Client: My target is an SRPBCC family protein from Bacillaceae: MGRGTFKYETTIDAPLSEVWDFFKSAENLTVITSFPRIKLHSDSSTIEGNHIEMELNFGVVQKKWTAKILEVKEEEYFIDKGVKIPFPFIEWEHRHQFDSDGSRTKMTDIVNYQASIPNLFVTLVLRQMFSGRKKVLVKKFTSK

The starting minibinder is: QNDQQQQNQRTLELFRAFLRELSDDEQAQFFYMLFRAAREAKDDDDDDDDDEDAELLQLMAKAAAERLGIDPEAFLF

The two are predicted to dock like this:
Amino acid sequence: MGRGTFKYETTIDAPLSEVWDFFKSAENLTVITSFPRIKLHSDSSTIEGNHIEMELNFGVVQKKWTAKILEVKEEEYFIDKGVKIPFPFIEWEHRHQFDSDGSRTKMTDIVNYQASIPNLFVTLVLRQMFSGRKKVLVKKFTSK
Amino acid sequence: QNDQQQQNQRTLELFRAFLRELSDDEQAQFFYMLFRAAREAKDDDDDDDDDEDAELLQLMAKAAAERLGIDPEAFLF
């Protein structure tokens, strides 16, 4: 029903290599995602061809999400695609882009999706989820 | 402010119509997503496009709770 692109930018006060190392494993998702709560059921390495199996806990409702890592370019980007994904998503492709501006890293999340709900509601939920992730990320890298 | 309230009312009308199309499980999932998102937006001291979203998310969560027979005031905290 709703098809769209969602973009979110986060500036992290740390060098690119340090930020990239954090994202080499999907275990980082359990740290930075406060809701839904994420539990990993598979090898979590960000390696092309790898399938990352997750369980999302929405309180009394639990859903499975399987992502495939489509492409990894070291210290530049990686792309994952939902291969088993729950309501409200029908399609999910997520580009994780990393750019250095000297001593800091700009992280850009670009999600191309199709959902069974109107785009307005997808935007509200995604903006809030990524805003929450941003706050944890920024806090993690500002206390050295 | 009046423009934001009018837009929120239009969004709530669309959302209530949309809720009628969902199964009970889908409504429950959406309620918990909205409730949690509203709480996290409200609890942060961050600078603040999130505050407008927080109010709308809370109103949507209340609408979903009403359809599910859940006391929305039990979830206002």

Where do they meet?

Consultant: The binder's three helices cover a hydrophobic patch formed by the target's helical Leu120, Phe121, Leu124 and Val125, with Phe35, Phe58, Phe87 and Ile117 nearby. The target's Arg127, Gln128, Ser131 and Lys135 make a polar edge. Every structure and outcome here is computed, not measured.

Client: With glutamate in place of the binder's Asp50 and alanine in place of Leu57, what would you anticipate?

Consultant: A predicted decline, so the starting design remains the parent sequence. In the binder's third helix, Asp50 hydrogen-bonds to the target's Ser131 and pairs with Lys135, while Leu57 rests against the target's Gln128. The variant has no reliable placement. Losing leucine's bulk may weaken packing, but the edits can't be separated.

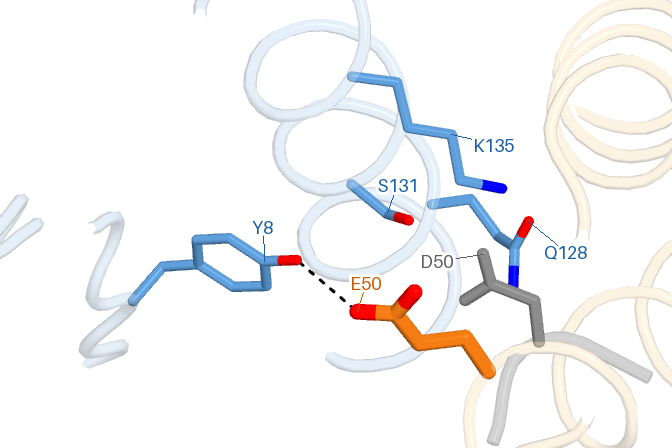
Glutamate in place of Asp50 near target Gln128, Ser131 and Lys135, with the old side chain gray, the new orange and target residues blue. The close-ups each come from a single predicted structure, whose polar contacts are dashed; the text follows the consensus of the predictions, so the two can differ.

Client: Do leucine in place of Phe18 and alanine in place of Arg36 cost us anything?

Consultant: No, predicted binding gains, and this becomes the parent sequence. Leu18, in the first helix, keeps the ring's contacts with target Ile117, Pro118 and Phe121. Ala36, in the second, still meets target Phe35. Smaller nonpolar side chains may fit these surfaces more easily, though unchanged partners leave the cause open.

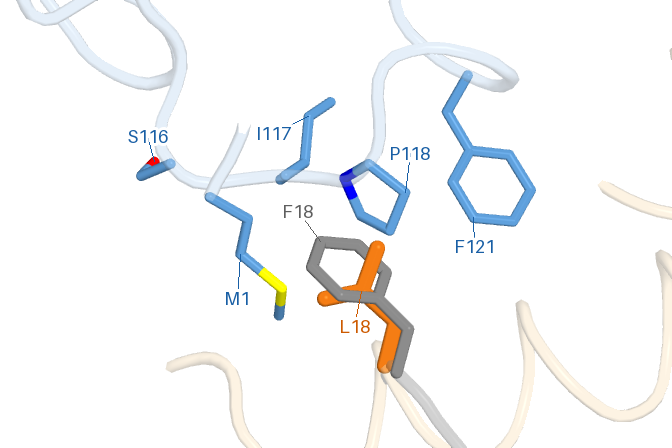
Leucine in place of Phe18, beside target Ile117, Pro118 and Phe121.

Client: Is it true that methionine in place of Phe15 and arginine in place of Tyr32 would leave binding unaffected?

Consultant: No, predicted binding drops sharply, and we keep neither. The binder's Phe15 lies against target Phe121, and its Tyr32 against target Phe58 and Val60. Afterwards, the binder can't be placed with confidence. Removing two rings and bringing charge to a greasy surface plausibly hurts, but either edit could dominate.

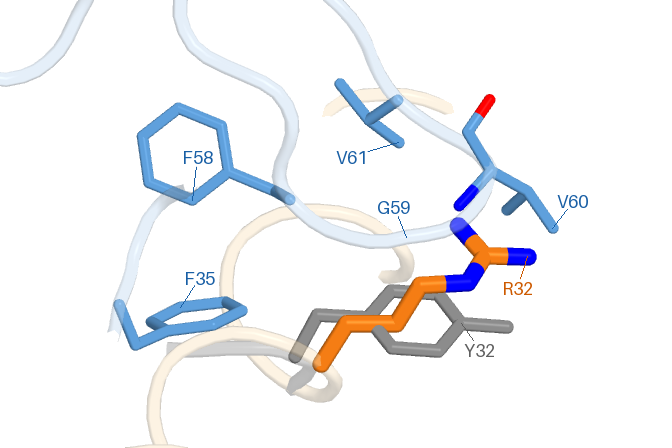
Arginine in place of Tyr32, laid onto the earlier pose near target Phe58 and Val60.

Client: Is glycine in place of Ala36, with arginine in place of Asp50, an upgrade?

Consultant: More of a predicted sidegrade, so the parent sequence stands. Gly36 only grazes target Phe35, which the binder's Glu40 now contacts. Arg50 leans on target Ser131, giving up aspartate's hydrogen bonds to it and Gln128. Tolerating a charge reversal suggests that position 50 needn't be acidic.

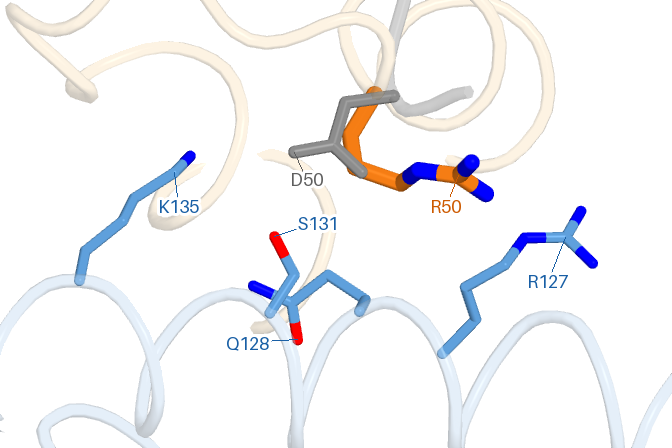
Arginine in place of Asp50, near target Arg127, Gln128, Ser131 and Lys135.

Client: What would you expect from alanine in place of Met33?

Consultant: A predicted improvement, and we carry it forward. This second-helix methionine touches target Phe58 and Val125, whereas alanine keeps only Phe58. A couple of contacts fade elsewhere, but the binder's Tyr32 reaches target Gly59, Ala37 reaches target Phe35, and Glu40 hydrogen-bonds to the backbone of target Gly132. Less bulk probably lets the helix settle better.

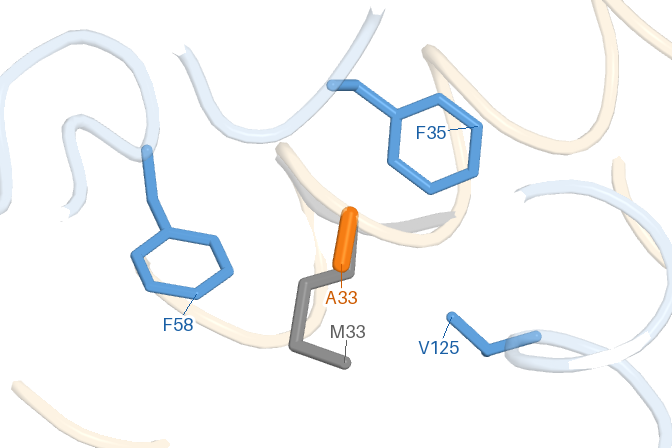
Alanine in place of Met33, facing target Phe35, Phe58 and Val125.

Client: Do we pay anything for glutamine in place of Glu26 and alanine in place of Asp43?

Consultant: No, binding is predicted to gain, and both join the parent sequence. Position 26, in the second helix, sits against target Phe87 either way, and loop position 43 still just brushes target Lys135. The contacts don't explain the gain, though shedding charge beside an aromatic ring might help.

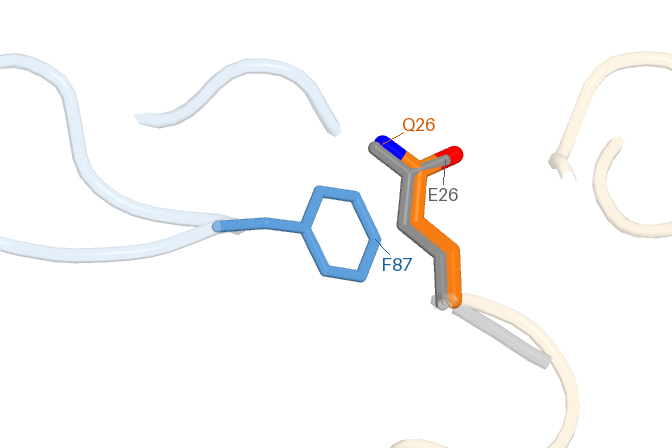
Glutamine in place of Glu26, beside target Phe87.

Client: Would lysine in place of Asp25 and serine in place of Phe30 leave binding unchanged?

Consultant: No, predicted binding falls steeply, so both are dropped. The binder's Asp25 forms a salt bridge with target Lys63, while Lys25 finds no lasting partner. Phe30 covers target Phe87 and Ile117, whereas Ser30 keeps Phe87 and hydrogen-bonds to Lys63. The binder shifts, its Leu18 leaving target Ile117 and its Gln29 leaving target Phe58. Charge repulsion and lost hydrophobic bulk could both contribute.

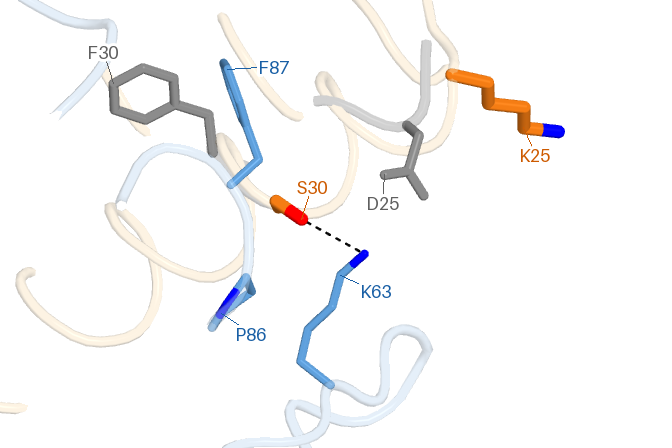
Lysine in place of Asp25 and serine in place of Phe30, with the old binder laid onto the new pose near target Lys63 and Phe87.

Client: Is glutamine in place of Asp49, with leucine in place of Met60, an upgrade?

Consultant: Yes, a predicted upgrade, and our new parent sequence. In the third helix, Asp49 has no stable partner, but Gln49 lies against target Arg127. Leu60 keeps methionine's contact with target Phe121 and gives up Leu124. Other contacts rearrange, with the binder's Thr11 gaining target Phe121 and Glu40 hydrogen-bonding to target Ser34. Glutamine's reach or leucine's shape could be responsible.

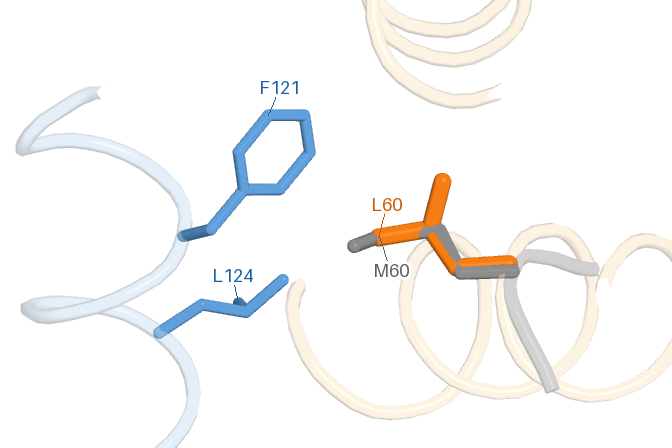
Leucine in place of Met60, near target Phe121 and Leu124.

Client: What do you anticipate from tyrosine in place of the binder's Phe35 and asparagine in place of Asp44?

Consultant: Essentially no predicted change, so neither is kept. Neither ring at position 35 engages the target consistently. In the loop, Asp44 has no steady partner, while Asn44 hydrogen-bonds to target Ser131 and Lys135. However, the binder's Glu40 loses its backbone hydrogen bond with Lys135, perhaps cancelling the benefit.

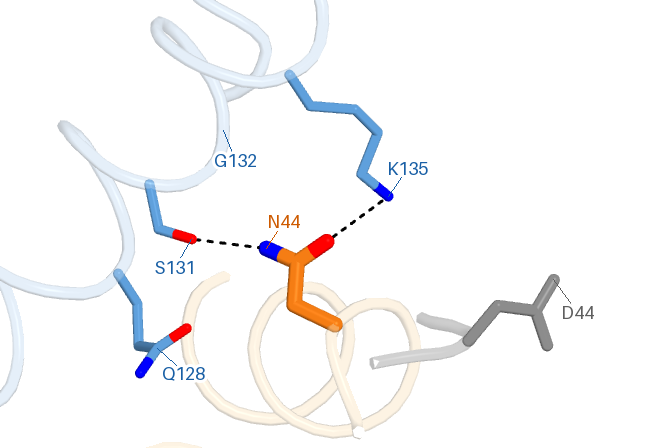
Asparagine in place of Asp44, with the old binder laid onto the new pose near target Ser131 and Lys135.

Client: Does isoleucine in place of Thr11 cost us anything?

Consultant: No, predicted binding holds, and the parent sequence stays. Both first-helix side chains touch target Leu120 and Phe121. Threonine's methyl group may already supply what this spot needs.

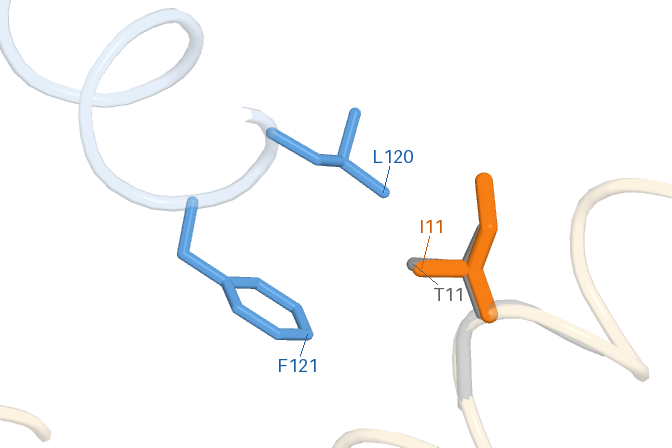
Isoleucine in place of Thr11, against target Leu120 and Phe121.

Client: Is it true that arginine in place of Ala33 would make no difference?

Consultant: No, predicted binding plunges, and alanine stays. Ala33 lightly touches target Phe35 and Val125, while arginine presses on Phe58. The binder's Gln29 loses both target Phe58 and its hydrogen bond to the Phe87 backbone, and Tyr32 loses target Gly59. As with methionine, a long side chain seems to crowd its neighbours, here adding charge among hydrophobic residues.

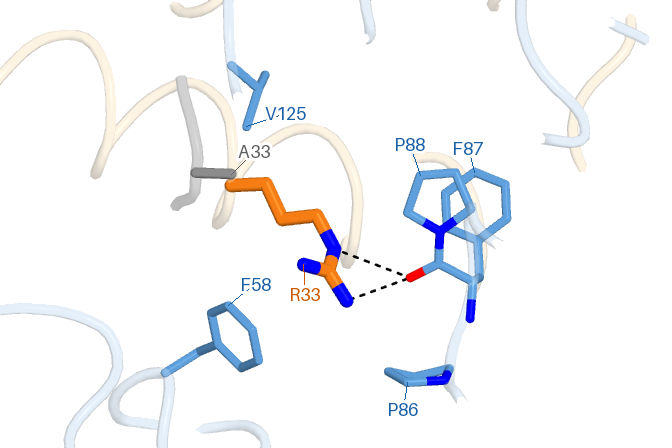
Arginine in place of Ala33, among target Phe58, Phe87 and Val125.

Client: Is methionine in place of Ala28 an upgrade?

Consultant: No, a predicted sidegrade, which we leave out. This second-helix alanine skims target Val61, and methionine reaches both Val60 and Val61. The added contact may be too peripheral to repay restraining a flexible side chain.

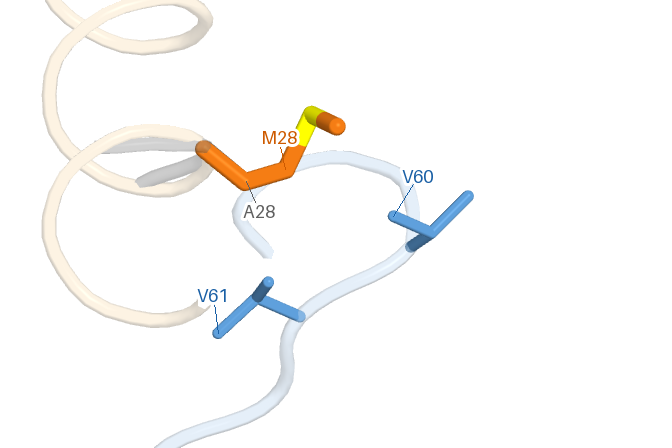
Methionine in place of Ala28, beside target Val60 and Val61.

Client: What should we expect from phenylalanine in place of Leu14 and tyrosine in place of Leu56?

Consultant: A large predicted decline, so both leucines stay. Phe14 keeps leucine's contact with target Phe121 and adds Pro118, but Tyr56 hardly reaches target Leu124, where leucine sits snugly. The binder's Thr11 also loses target Phe121, and Glu40 its bond to target Ser34. Either ring may be too bulky for this packing.

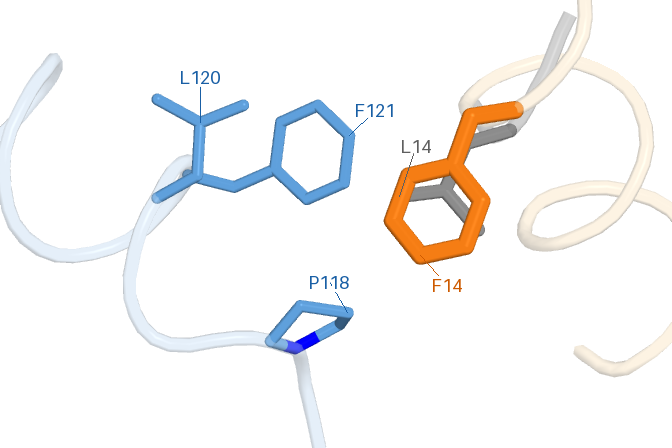
Phenylalanine in place of Leu14, near target Pro118, Leu120 and Phe121.

Client: Do lysine in place of Glu40 and lysine in place of Leu56 cost us anything?

Consultant: Yes, a great deal of predicted binding, so we take neither. The binder's Glu40 hydrogen-bonds to target Ser34, touches Gln128 and Gly132, and holds Lys135 through a salt bridge and a backbone hydrogen bond. Lys40 keeps only Ser34. Lys56 still meets target Leu124, but brings charge to a nonpolar contact. The lost network is a likely contributor, though neither edit is isolated.

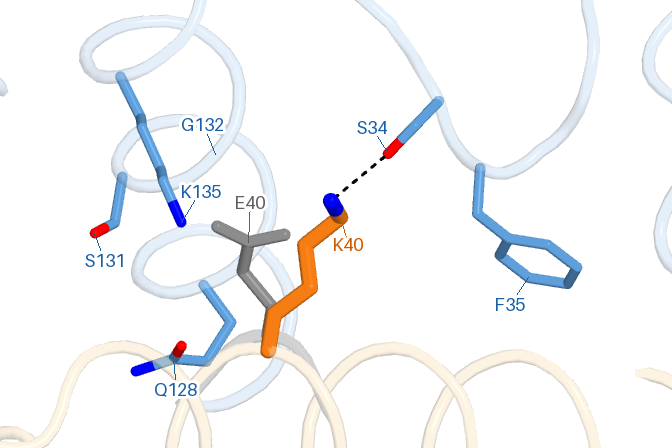
Lysine in place of Glu40, near target Ser34, Gln128, Gly132 and Lys135.

Client: Would serine in place of Asp50 leave binding unaffected?

Consultant: Yes, essentially, in the prediction, so we keep the parent sequence. Aspartate's hydrogen bond to target Gln128 dwindles to a faint touch and appears dispensable. That casts suspicion on Ala57 in the earlier design with Glu50, without proving it responsible.

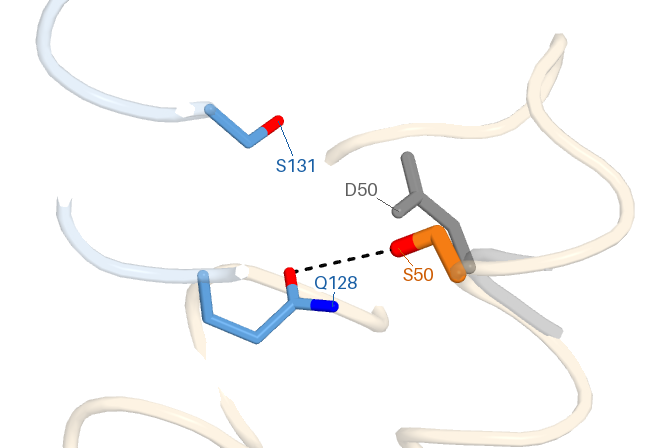
Serine in place of Asp50, near target Gln128 and Ser131.

Client: Is asparagine in place of Asp44, on its own, an upgrade?

Consultant: No, the prediction is level, and it isn't adopted. The unpartnered loop position again gains hydrogen bonds to target Ser131 and Lys135, while the binder's Glu40 loses its backbone bond with Lys135. So this trade happens without the binder's Tyr35.

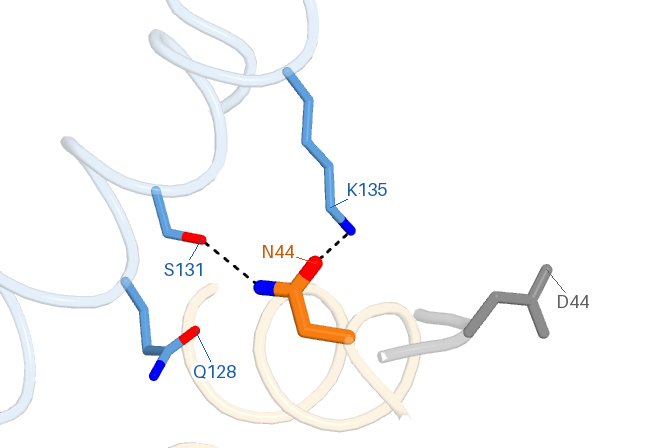
Asparagine in place of Asp44, with the old binder laid onto the new pose near target Gln128, Ser131 and Lys135.

Client: What would you anticipate from leucine in place of Phe30?

Consultant: Essentially no predicted change, and phenylalanine stays. The ring now lies against target Ile117 and Phe121, whereas leucine turns to Phe87. Another sizeable hydrophobic side chain apparently serves as well.

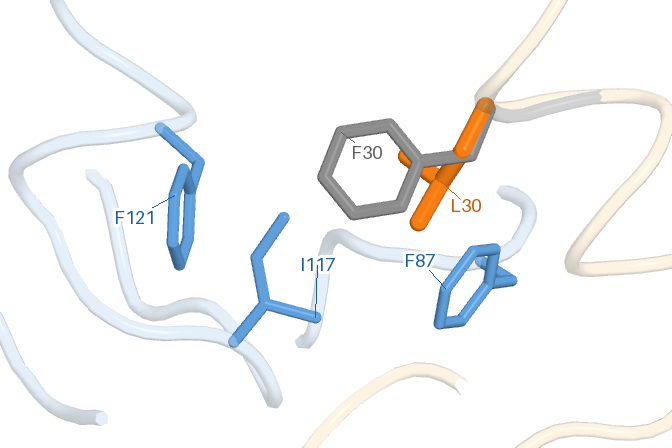
Leucine in place of Phe30, among target Phe87, Ile117 and Phe121.

Client: Is there a cost to glutamate in place of Asp45?

Consultant: No, predicted binding holds, and the parent sequence is unchanged. Neither loop residue makes lasting contact with the target, so lengthening the acid probably matters little.

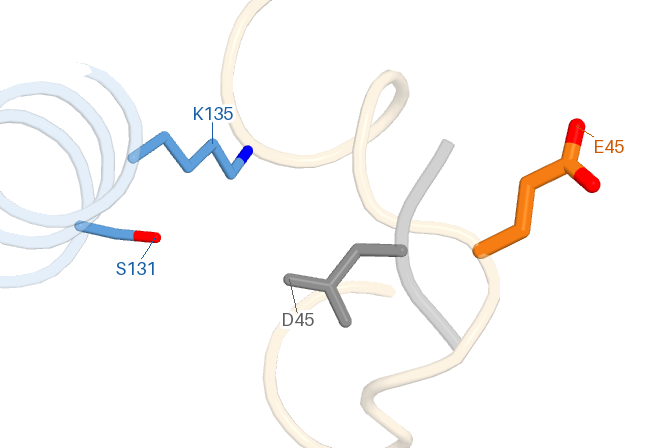
Glutamate in place of Asp45, with target Ser131 and Lys135 shown.

Client: Which design comes out best?

Consultant: The one carrying Leu18, Gln26, Ala33, Ala36, Ala43, Gln49 and Leu60. It is predicted to bind far better than the start, with a confidently modelled interface.

Its sequence is: QNDQQQQNQRTLELFRALLRELSDDQQAQFFYALFAAAREAKADDDDDQDDEDAELLQLLAKAAAERLGIDPEAFLF

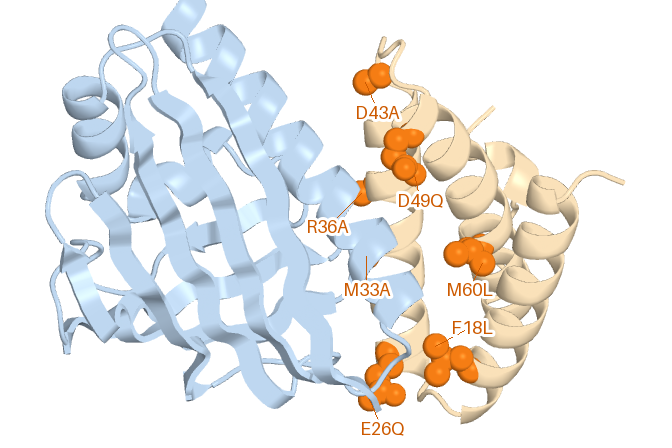
The final complex, with the target pale blue, the binder pale orange and side chains that differ from the start as orange spheres.

Client: What does this target want from a binder?

Consultant: The predictions favor hydrophobic cover for target Ile117, Phe121 and Leu124, supplied by the binder's Phe15, its leucines at 14, 18, 56, 57 and 60, and phenylalanine or leucine at 30. Along the second helix, they favor a small residue at 33, with Tyr32 and Gln29 against target Phe58 and Gln29 bonded to the target's Phe87 backbone. The best design also pairs its acidic Asp25, Glu40 and Asp53 with target Lys63, Lys135 and Arg127, respectively. Binder positions 11, 28, 44, 45 and 50 look more forgiving.

The clearest thing to avoid is a long or charged side chain at 33. Paired edits also caution against positive charge at 25, 32, 40 or 56, rings at 14 or 56, and stripping hydrophobic bulk from 15, 30 or 57, though their individual effects remain uncertain.